The target was cell division protein SepF from Fusobacterium.

Target sequence: MDCEIAFFKPERFEECLKYVGYLKENKYVHINLADVEENTKKRIMDFLSGAMFIQEGKIIYLGENIICTVPKNGKYFLEYENKLSKKDYPGSYDEEEEIIPIFRK

Starting nanobody, numbered sequentially rather than by an antibody scheme: QVQLVESGGGLVQAGGSLRLSCAASGFTVSDYFIYWYRQAPGKEREWVAAIFGDVSFTEYADSVKGRFTISRDNAKNTVYLQMNSLKPEDTAVYYCYVNLGGAYWGQGTQVTVSA

A model of the two together, with the target as the first chain:
């Protein structure tokens, strides 16, 4: 895989398991969630949030159904402030919750 | 009420093995990421291993890869950490952790590895 960013549009949760491989290789993963039902979307977000926590990366929210994972030390630029809060996506993790005091982002 | 209870810690010689258990109540372990962390004296708590849901997804910190294995028993709603080839550096209090919209930690179980 000779890319810096991979683009996916999953239809089922199981398709997201491979995204961890890209994260481990310090790649960005762009994910369009428009084709999954809300329960599946929640499970995907729970999984990705946990994976990002392990990999010390983060999730940026680009639109209603669009997210991108940023690897550890990954650089990016958002021209406009993301108006969506973490509360708009179930299962997201952030430093405000102080739920993992040892694992700092 | 969500609870996590660790057990199986103890004193072991270097090169030995221990199996830790994390018994969960108030939620189903197969639906979430379950993590093992450890904290050595004077150090910050560090991640050790994780297992997600009912799929075969596991991850390990580099320092334990090949020596530790995380697993679960859904019938007992319990997650395990099999620790082989233990080193004095593995001496720590071991905690299990889950995020269910809030942080839930167990009380910890002491593992002491003597030289």
């Amino acid at each position: 895989m000779d890319c810096e960013i991979a683009f996916f549009k999953p239809e089922r949760f199981e398709e997201c398991l491979k995204y961890v491989g890209y994260l481990k290789e310090n790649k960005y993963v762009h994910i369009n969630l428009a084709d999954v039902e809300e329960n599946t979307k929640k499970r995907i977000m729970d999984f990705l949030s946990g994976a990002m926590f392990i990999q010390e990366g983060k999730i940026i929210y680009l639109g209603e159904n669009i997210i991108c994972t940023v690897p550890k030390n990954g650089k990016y630029f958002l021209e406009y402030e993301n108006k969506l809060s973490k509360k708009d996506y179930p299962g997201s993790y952030d430093e405000e919750e102080e739920i993992i005091p040892i694992f700092r982002k | 009420q969500v609870q996590l209870v660790e057990s199986g810690g103890g004193l072991v010689q270097a090169g030995g093995s221990l199996r830790l258990s994390c018994a969960a109540s108030g939620f189903t372990v197969s639906d979430y990421f379950i993590y093992w962390y450890r904290q050595a004296p004077g150090k910050e708590r560090e991640w050790v291993a994780a297992i997600f849901g009912d799929v075969s997804f596991t991850e390990y910190a580099d320092s334990v890869k090949g020596r530790f294995t995380i697993s679960r028993d859904n019938a007992k709603n319990t997650v395990y950490l099999q620790m082989n080839s233990l080193k004095p550096e593995d001496t720590a209090v071991y905690y299990c952790y889950v995020n269910l919209g809030g942080a839930y930690w167990g009380q910890g179980t002491q593992v002491t590895v003597s030289a």

All structures and outcomes described here were computed, not measured.

The first variant combined F52Y in the nanobody's CDR2 with Y97H and A103Y in CDR3. F52 had rested against target F13 and F47, while the other two had no stable contacts. The variant was predicted to bind more weakly. It could not be placed reliably, leaving the cause unclear.

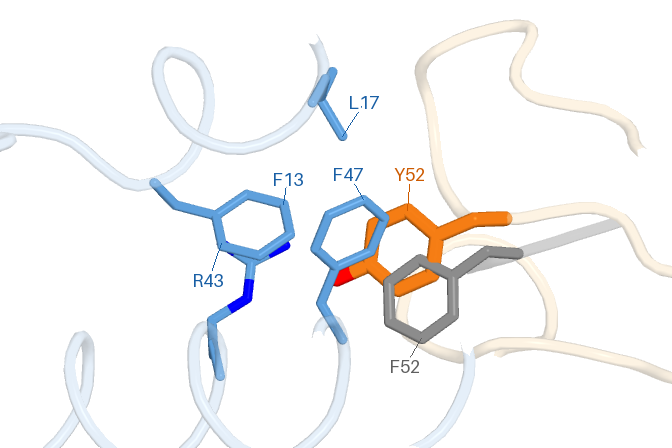
F52Y near target F13 and F47, with the old side chain gray, the new one orange and target residues blue. The close-ups each come from a single predicted structure, whose polar contacts are dashed; a bond that most other predictions lack is treated as absent in the text.

F33W and N99K were next applied to the starting sequence. F33, in CDR1, had touched target F47, G50 and I54, and N99 had touched target Y93. The modelled interface improved, making this the parent sequence. In a shifted pose, W33 hydrogen-bonded to the target backbone at D46 and F47, and K99 formed a salt bridge with target E98. Either could have helped: tryptophan offers a donor that phenylalanine lacks, and lysine complements an acidic stretch.

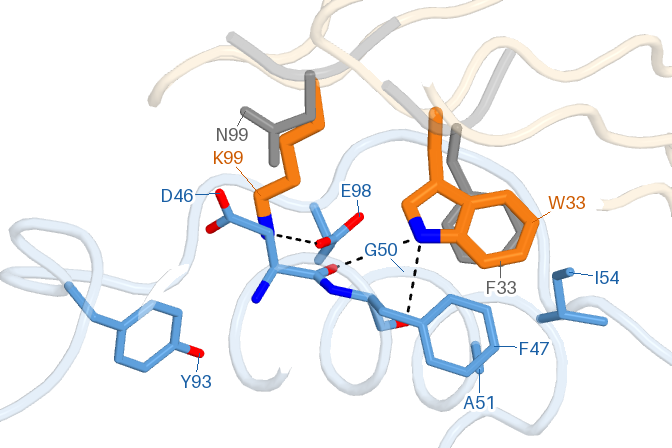
F33W and N99K with target D46, F47, G50, Y93 and E98.

F52L, Y97F and G102E altered a ring lying against target F13, D46 and F47, another against target F53, and a glycine without steady contacts. Together they were predicted to impair binding greatly. No dependable pose emerged, though leucine may have covered the aromatic patch poorly.

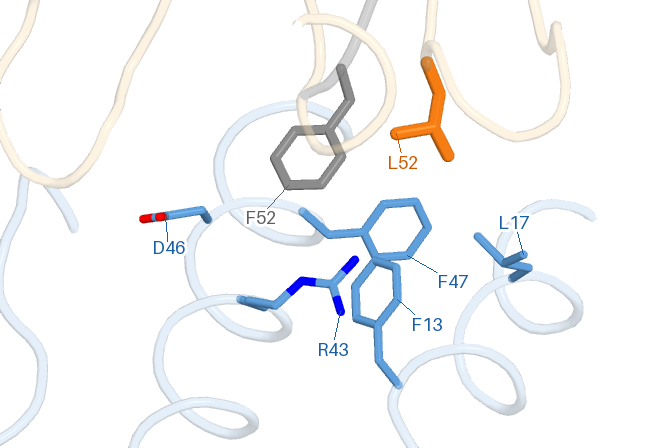
F52L beside target F13, D46 and F47.

W33N replaced the hydrogen-bonding tryptophan, and E59D shortened a CDR2 side chain that touched target V20 and paired with target K24. This variant was expected to be a much weaker binder, and its placement was uncertain. Asparagine can donate hydrogen bonds but probably could not replace the broad ring.

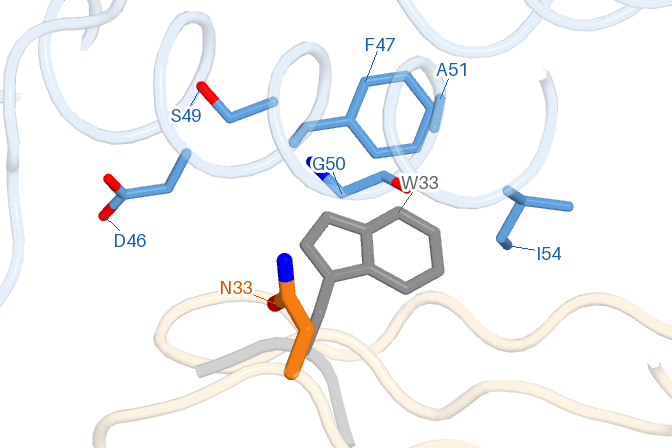
W33N near target D46, F47, G50 and A51.

A50W enlarged a CDR2 residue that grazed target I54, while K99P replaced the partner of target E98. The pair was predicted to destabilize the complex severely. With no reliable structure, crowding by tryptophan and backbone restriction by proline both remained possible causes.

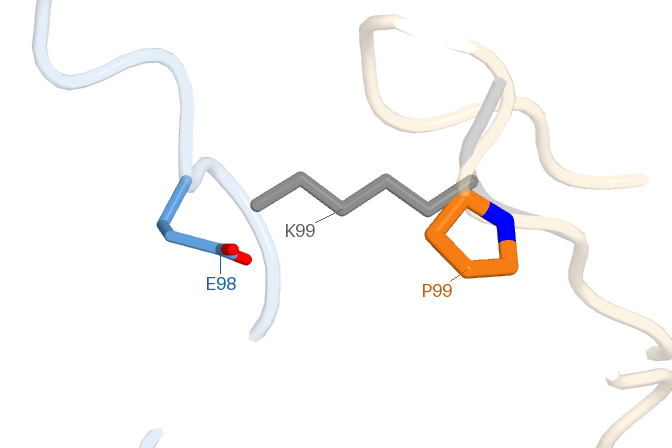
K99P and target E98, with the variant laid onto the parent's pose.

Next came F52K, V55Q, E59Q and G102Y. Binder F52 and V55 had both touched target F13, E59 had paired with target K24, and G102 had no steady partner. The modelled interface deteriorated sharply, leaving no trustworthy pose. Polar side chains may have suited the hydrophobic surface around F13 poorly.

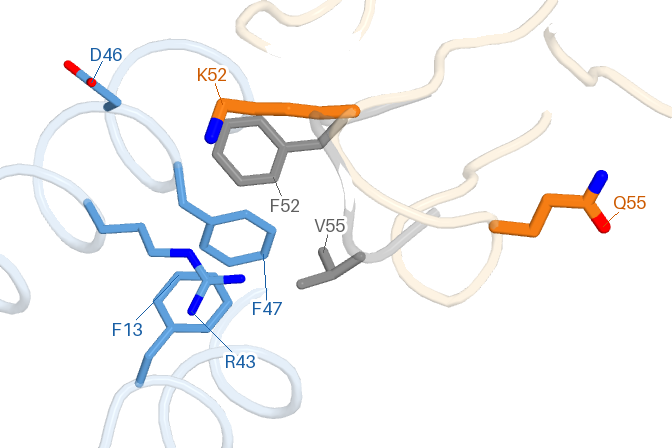
F52K and V55Q near target F13 and F47, with the variant laid onto the parent's pose.

F52D put an acid in place of the ring beside target F13, D46 and F47, and K99R exchanged the base facing target E98. Binding was predicted to be far weaker. The pose was unresolved, but burying aspartate near another acid would plausibly be costly.

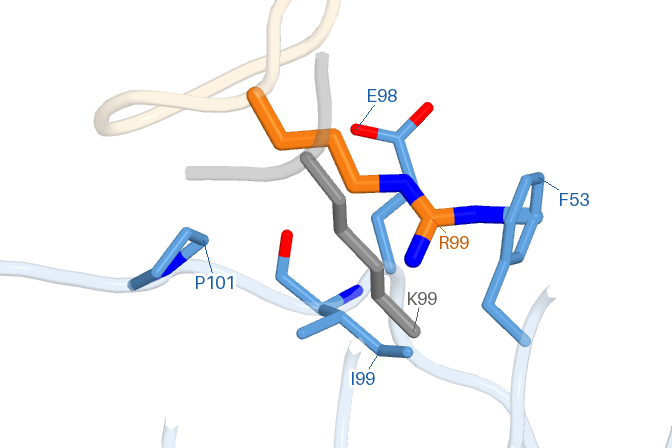
K99R with target F53, E98 and I99.

F52Y added a hydroxyl to that same ring, while E59I replaced the glutamate touching target V20 and K24. The variant was predicted to bind more tightly and became the parent sequence. After a shift, Y52 retained target F13 and F47, and I59 lay against K24. The salt bridges to target K24 and E98 disappeared, as did W33's bond to target D46. The contacts did not explain the gain, but suggested that those links were dispensable.

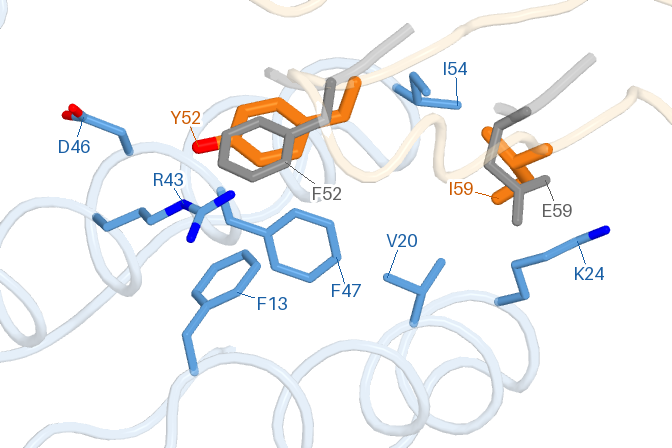
F52Y and E59I with target F13, V20, K24 and F47.

A50V added bulk at the edge of target I54, and Y52S removed the ring touching target F13 and F47. A much weaker binder was expected. No convincing pose was found, consistent with position 52 needing a large side chain.

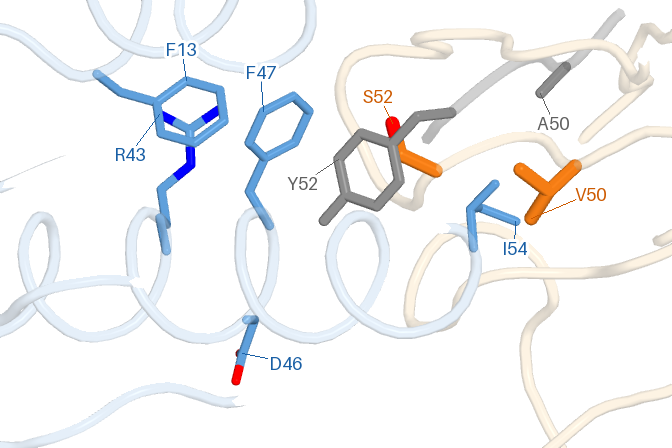
Y52S and A50V near target F13, F47 and I54.

W33P, Y97W and G101R followed. W33 had covered target F47, G50 and A51, Y97 had met target F53, and G101 had no lasting contact. The substitutions were predicted to impair binding severely, and the nanobody's position was uncertain. Proline, lacking both the indole and its donor, was a plausible cause.

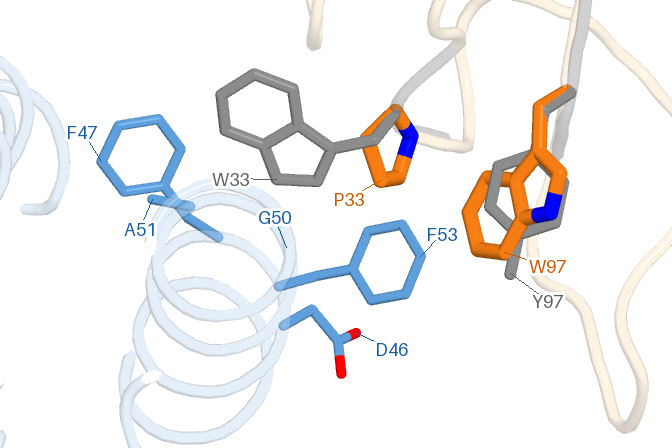
W33P and Y97W near target F47, G50 and F53, with the variant laid onto the parent's pose.

Another variant carried Y35G, Y52F, S56D and G102R. In CDR1, Y35 had hydrogen-bonded to the backbone of target G50 and touched target F53 and I54. Y52 had met target F13 and F47, while S56 and G102 lacked steady partners. The set was predicted to stabilize the complex and was carried forward. G35 and D56 made no stable contacts, F52 added target D46, and R102 brushed target E97. As the pose shifted, W33 reached target I54, and K99 hydrogen-bonded to target S49 and touched F53. Removing the tyrosine may have given these residues room to settle against the helix.

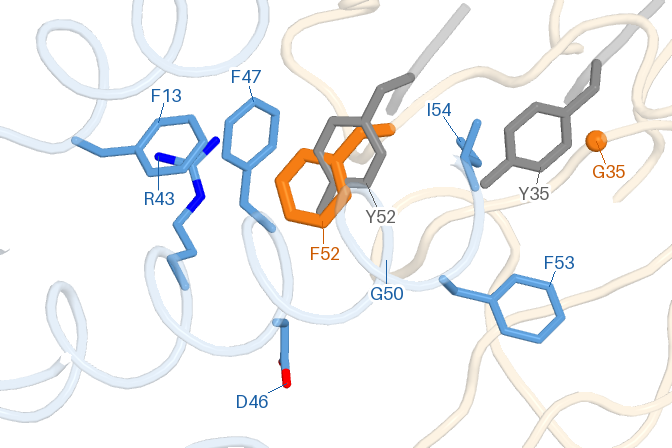
Y52F and Y35G with target F13, F47, G50, F53 and I54.

F52L, K99R and L100G changed the ring at target F13, D46 and F47, the lysine at target S49 and F53, and a leucine with no regular partner. The modelled interface deteriorated greatly. Without a credible pose, losing the ring was only one possible explanation.

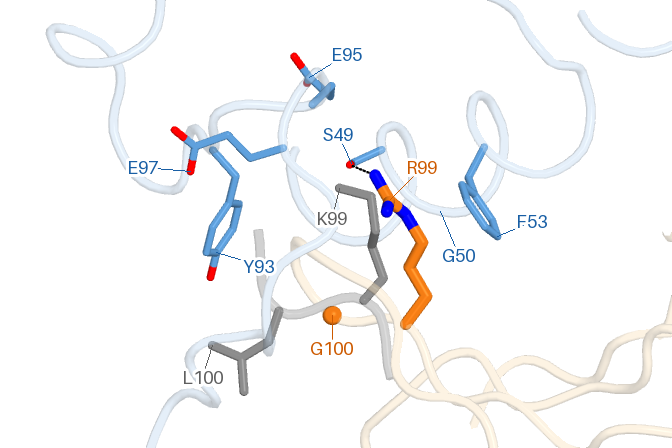
K99R and L100G near target S49, G50 and F53.

D54N neutralized a CDR2 aspartate paired with target R43. It came with Y97L, at the contact with target F53, and L100I, which had no steady contact to alter. The variant was predicted to bind far more weakly. N54 only skimmed R43, L97 still met F53, and binder W105 lost target I100. The missing salt bridge or the smaller side chain at 97 may have been responsible.

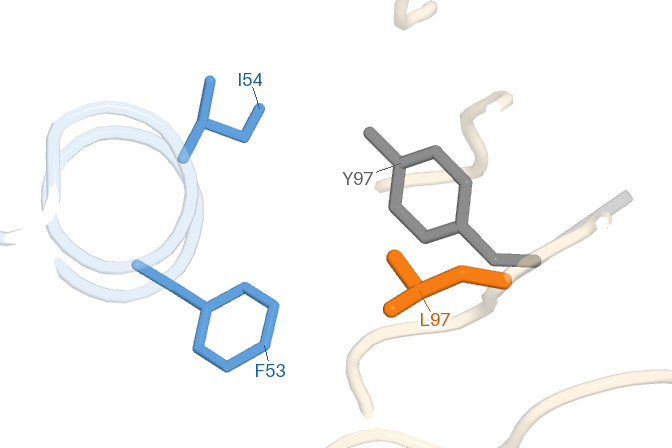
Y97L beside target F53 and I54.

G35Y restored tyrosine where glycine made no stable contact, and I59D replaced an isoleucine now touching target I54. These were predicted to destabilize the complex markedly. In the altered pose, Y35 touched target F53 and D59 paired with target R104, but K99 lost target S49 and F53, and A103 also lost F53. The restored bulk may have displaced CDR3.

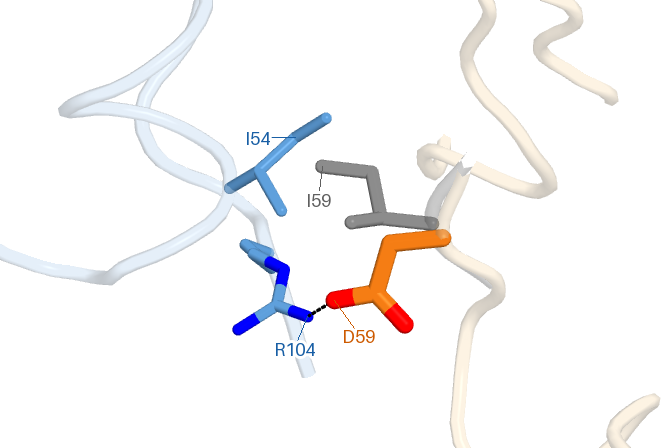
I59D with target I54 and R104, with the parent laid onto the new pose.

F52L and V55P changed the residues against target F13, K99P changed the lysine bonded to target S49, and R102M changed an arginine grazing target E97. The result was expected to be a far weaker binder. It had no well-defined pose, and the prolines may have distorted the loops.

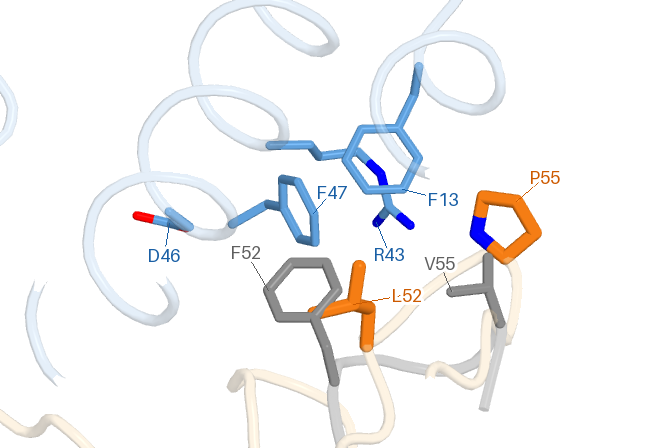
F52L and V55P near target F13 and F47.

V29F, I59D and G101V altered a CDR1 valine without steady contacts, the isoleucine at target I54, and a glycine skimming target S92 and D94. They were predicted to improve binding, yielding a new parent sequence. The pose shifted and D59 formed a salt bridge with target K24. F29 had no lasting partner and V101 brushed S92, while Y32 gained target D46 and K99 gained target G50. The salt bridge may have helped, though I59D had also appeared in a weaker variant, suggesting that its value depended on context.

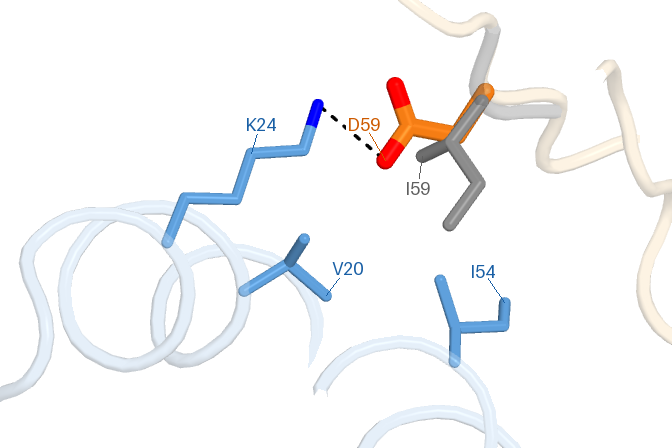
I59D with target V20, K24 and I54.

W33V and F52Y changed the rings flanking target F47, where W33 had also bonded to the backbone and covered target G50, A51 and I54. Much weaker binding was predicted. V33 kept only G50, Y52 lost target F13 and D46 while gaining A51, and binder F57 lost F47. Because an earlier parent had carried Y52, the lost tryptophan was the likelier cause.

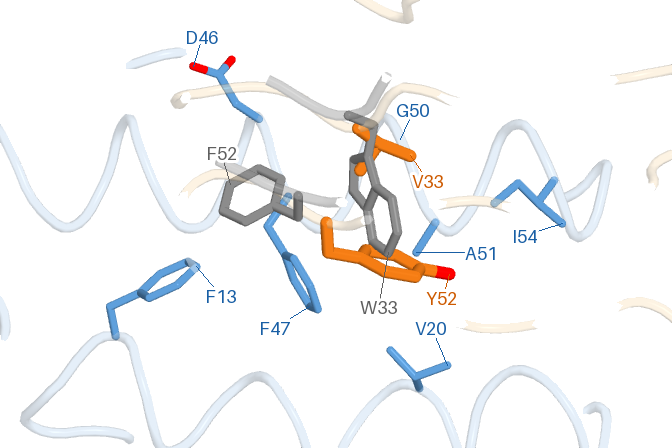
W33V and F52Y with target F13, F47, G50, A51 and I54.

W33F came with F57Y, V101G and R102G. Besides W33's contacts around target F47, these involved F57 in CDR2 against target L17, V20 and F47, V101 near target S92, and R102 against target I99. The modelled interface deteriorated. In a shifted pose, F33 preserved the packing but not the hydrogen bond, Y57 lost L17, and the glycines made only glancing contacts. Any of these losses could have contributed.

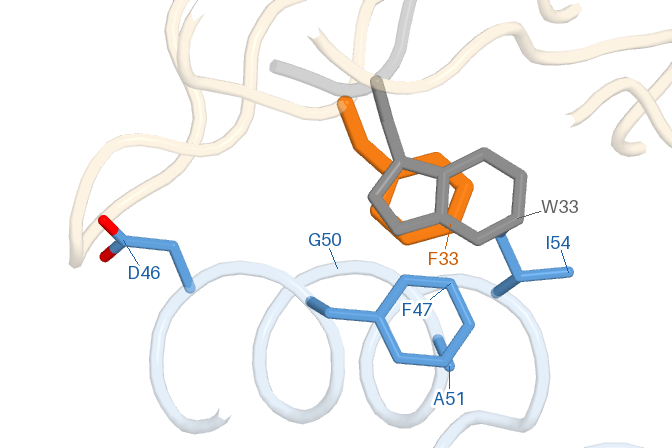
W33F with target F47, G50, A51 and I54.

F57H, Y97W, L100Q and A103T changed the ring at target L17, V20 and F47, the residues at target F53 (97 and 103), and a leucine grazing target S49. The variant was predicted to bind much more weakly. H57 retained only F47, and K99 lost its bond to S49, although W97 and T103 still touched F53. The smaller, more polar histidine probably suited the hydrophobic patch less well.

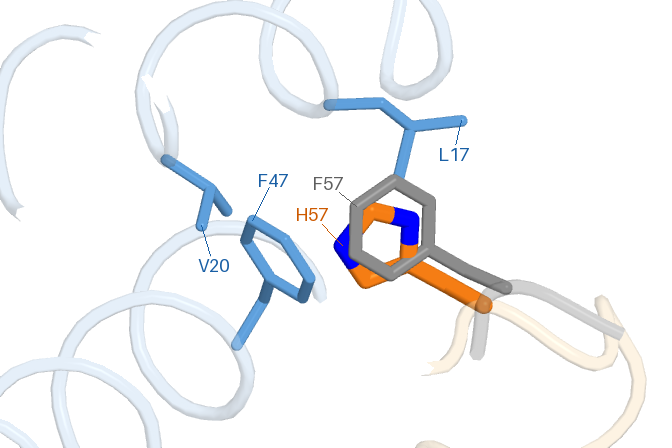
F57H beside target L17, V20 and F47.

The best design was the parent sequence established by V29F, I59D and G101V. It had a confidently modelled interface and was predicted to bind far more tightly than the start, from which it differed by V29F, F33W, Y35G, S56D, E59D, N99K, G101V and G102R.

Final sequence: QVQLVESGGGLVQAGGSLRLSCAASGFTFSDYWIGWYRQAPGKEREWVAAIFGDVDFTDYADSVKGRFTISRDNAKNTVYLQMNSLKPEDTAVYYCYVKLVRAYWGQGTQVTVSA

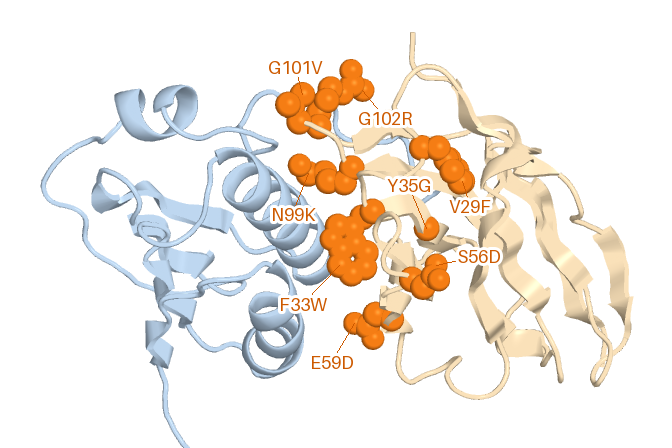
The final complex, with the target pale blue, the binder pale orange and side chains differing from the start as orange spheres.

The predictions favored aromatic coverage of the target's helices. On the binder, that meant tryptophan at 33, covering target F47, G50, A51 and I54 and bonding to the backbone; phenylalanine, or sometimes tyrosine, at 52 against target F13 and F47; phenylalanine at 57 against target L17 and V20; and tyrosine at 97 against target F53. Unchanged framework residues, including Y37, W47, Y95 and W105, extended this coverage across target F53, I54 and F103.

Around that core, the models favored glycine at binder position 35, lysine at 99 reaching target S49, and aspartate at 54 opposite target R43. Position 59 was more accommodating, with aspartate facing target K24 in the best design. Small or charged residues at 52, nonaromatic residues at 33 and prolines in the contacting loops appeared only in variants predicted to be much weaker. Since substitutions always came in groups, these preferences remained inferences.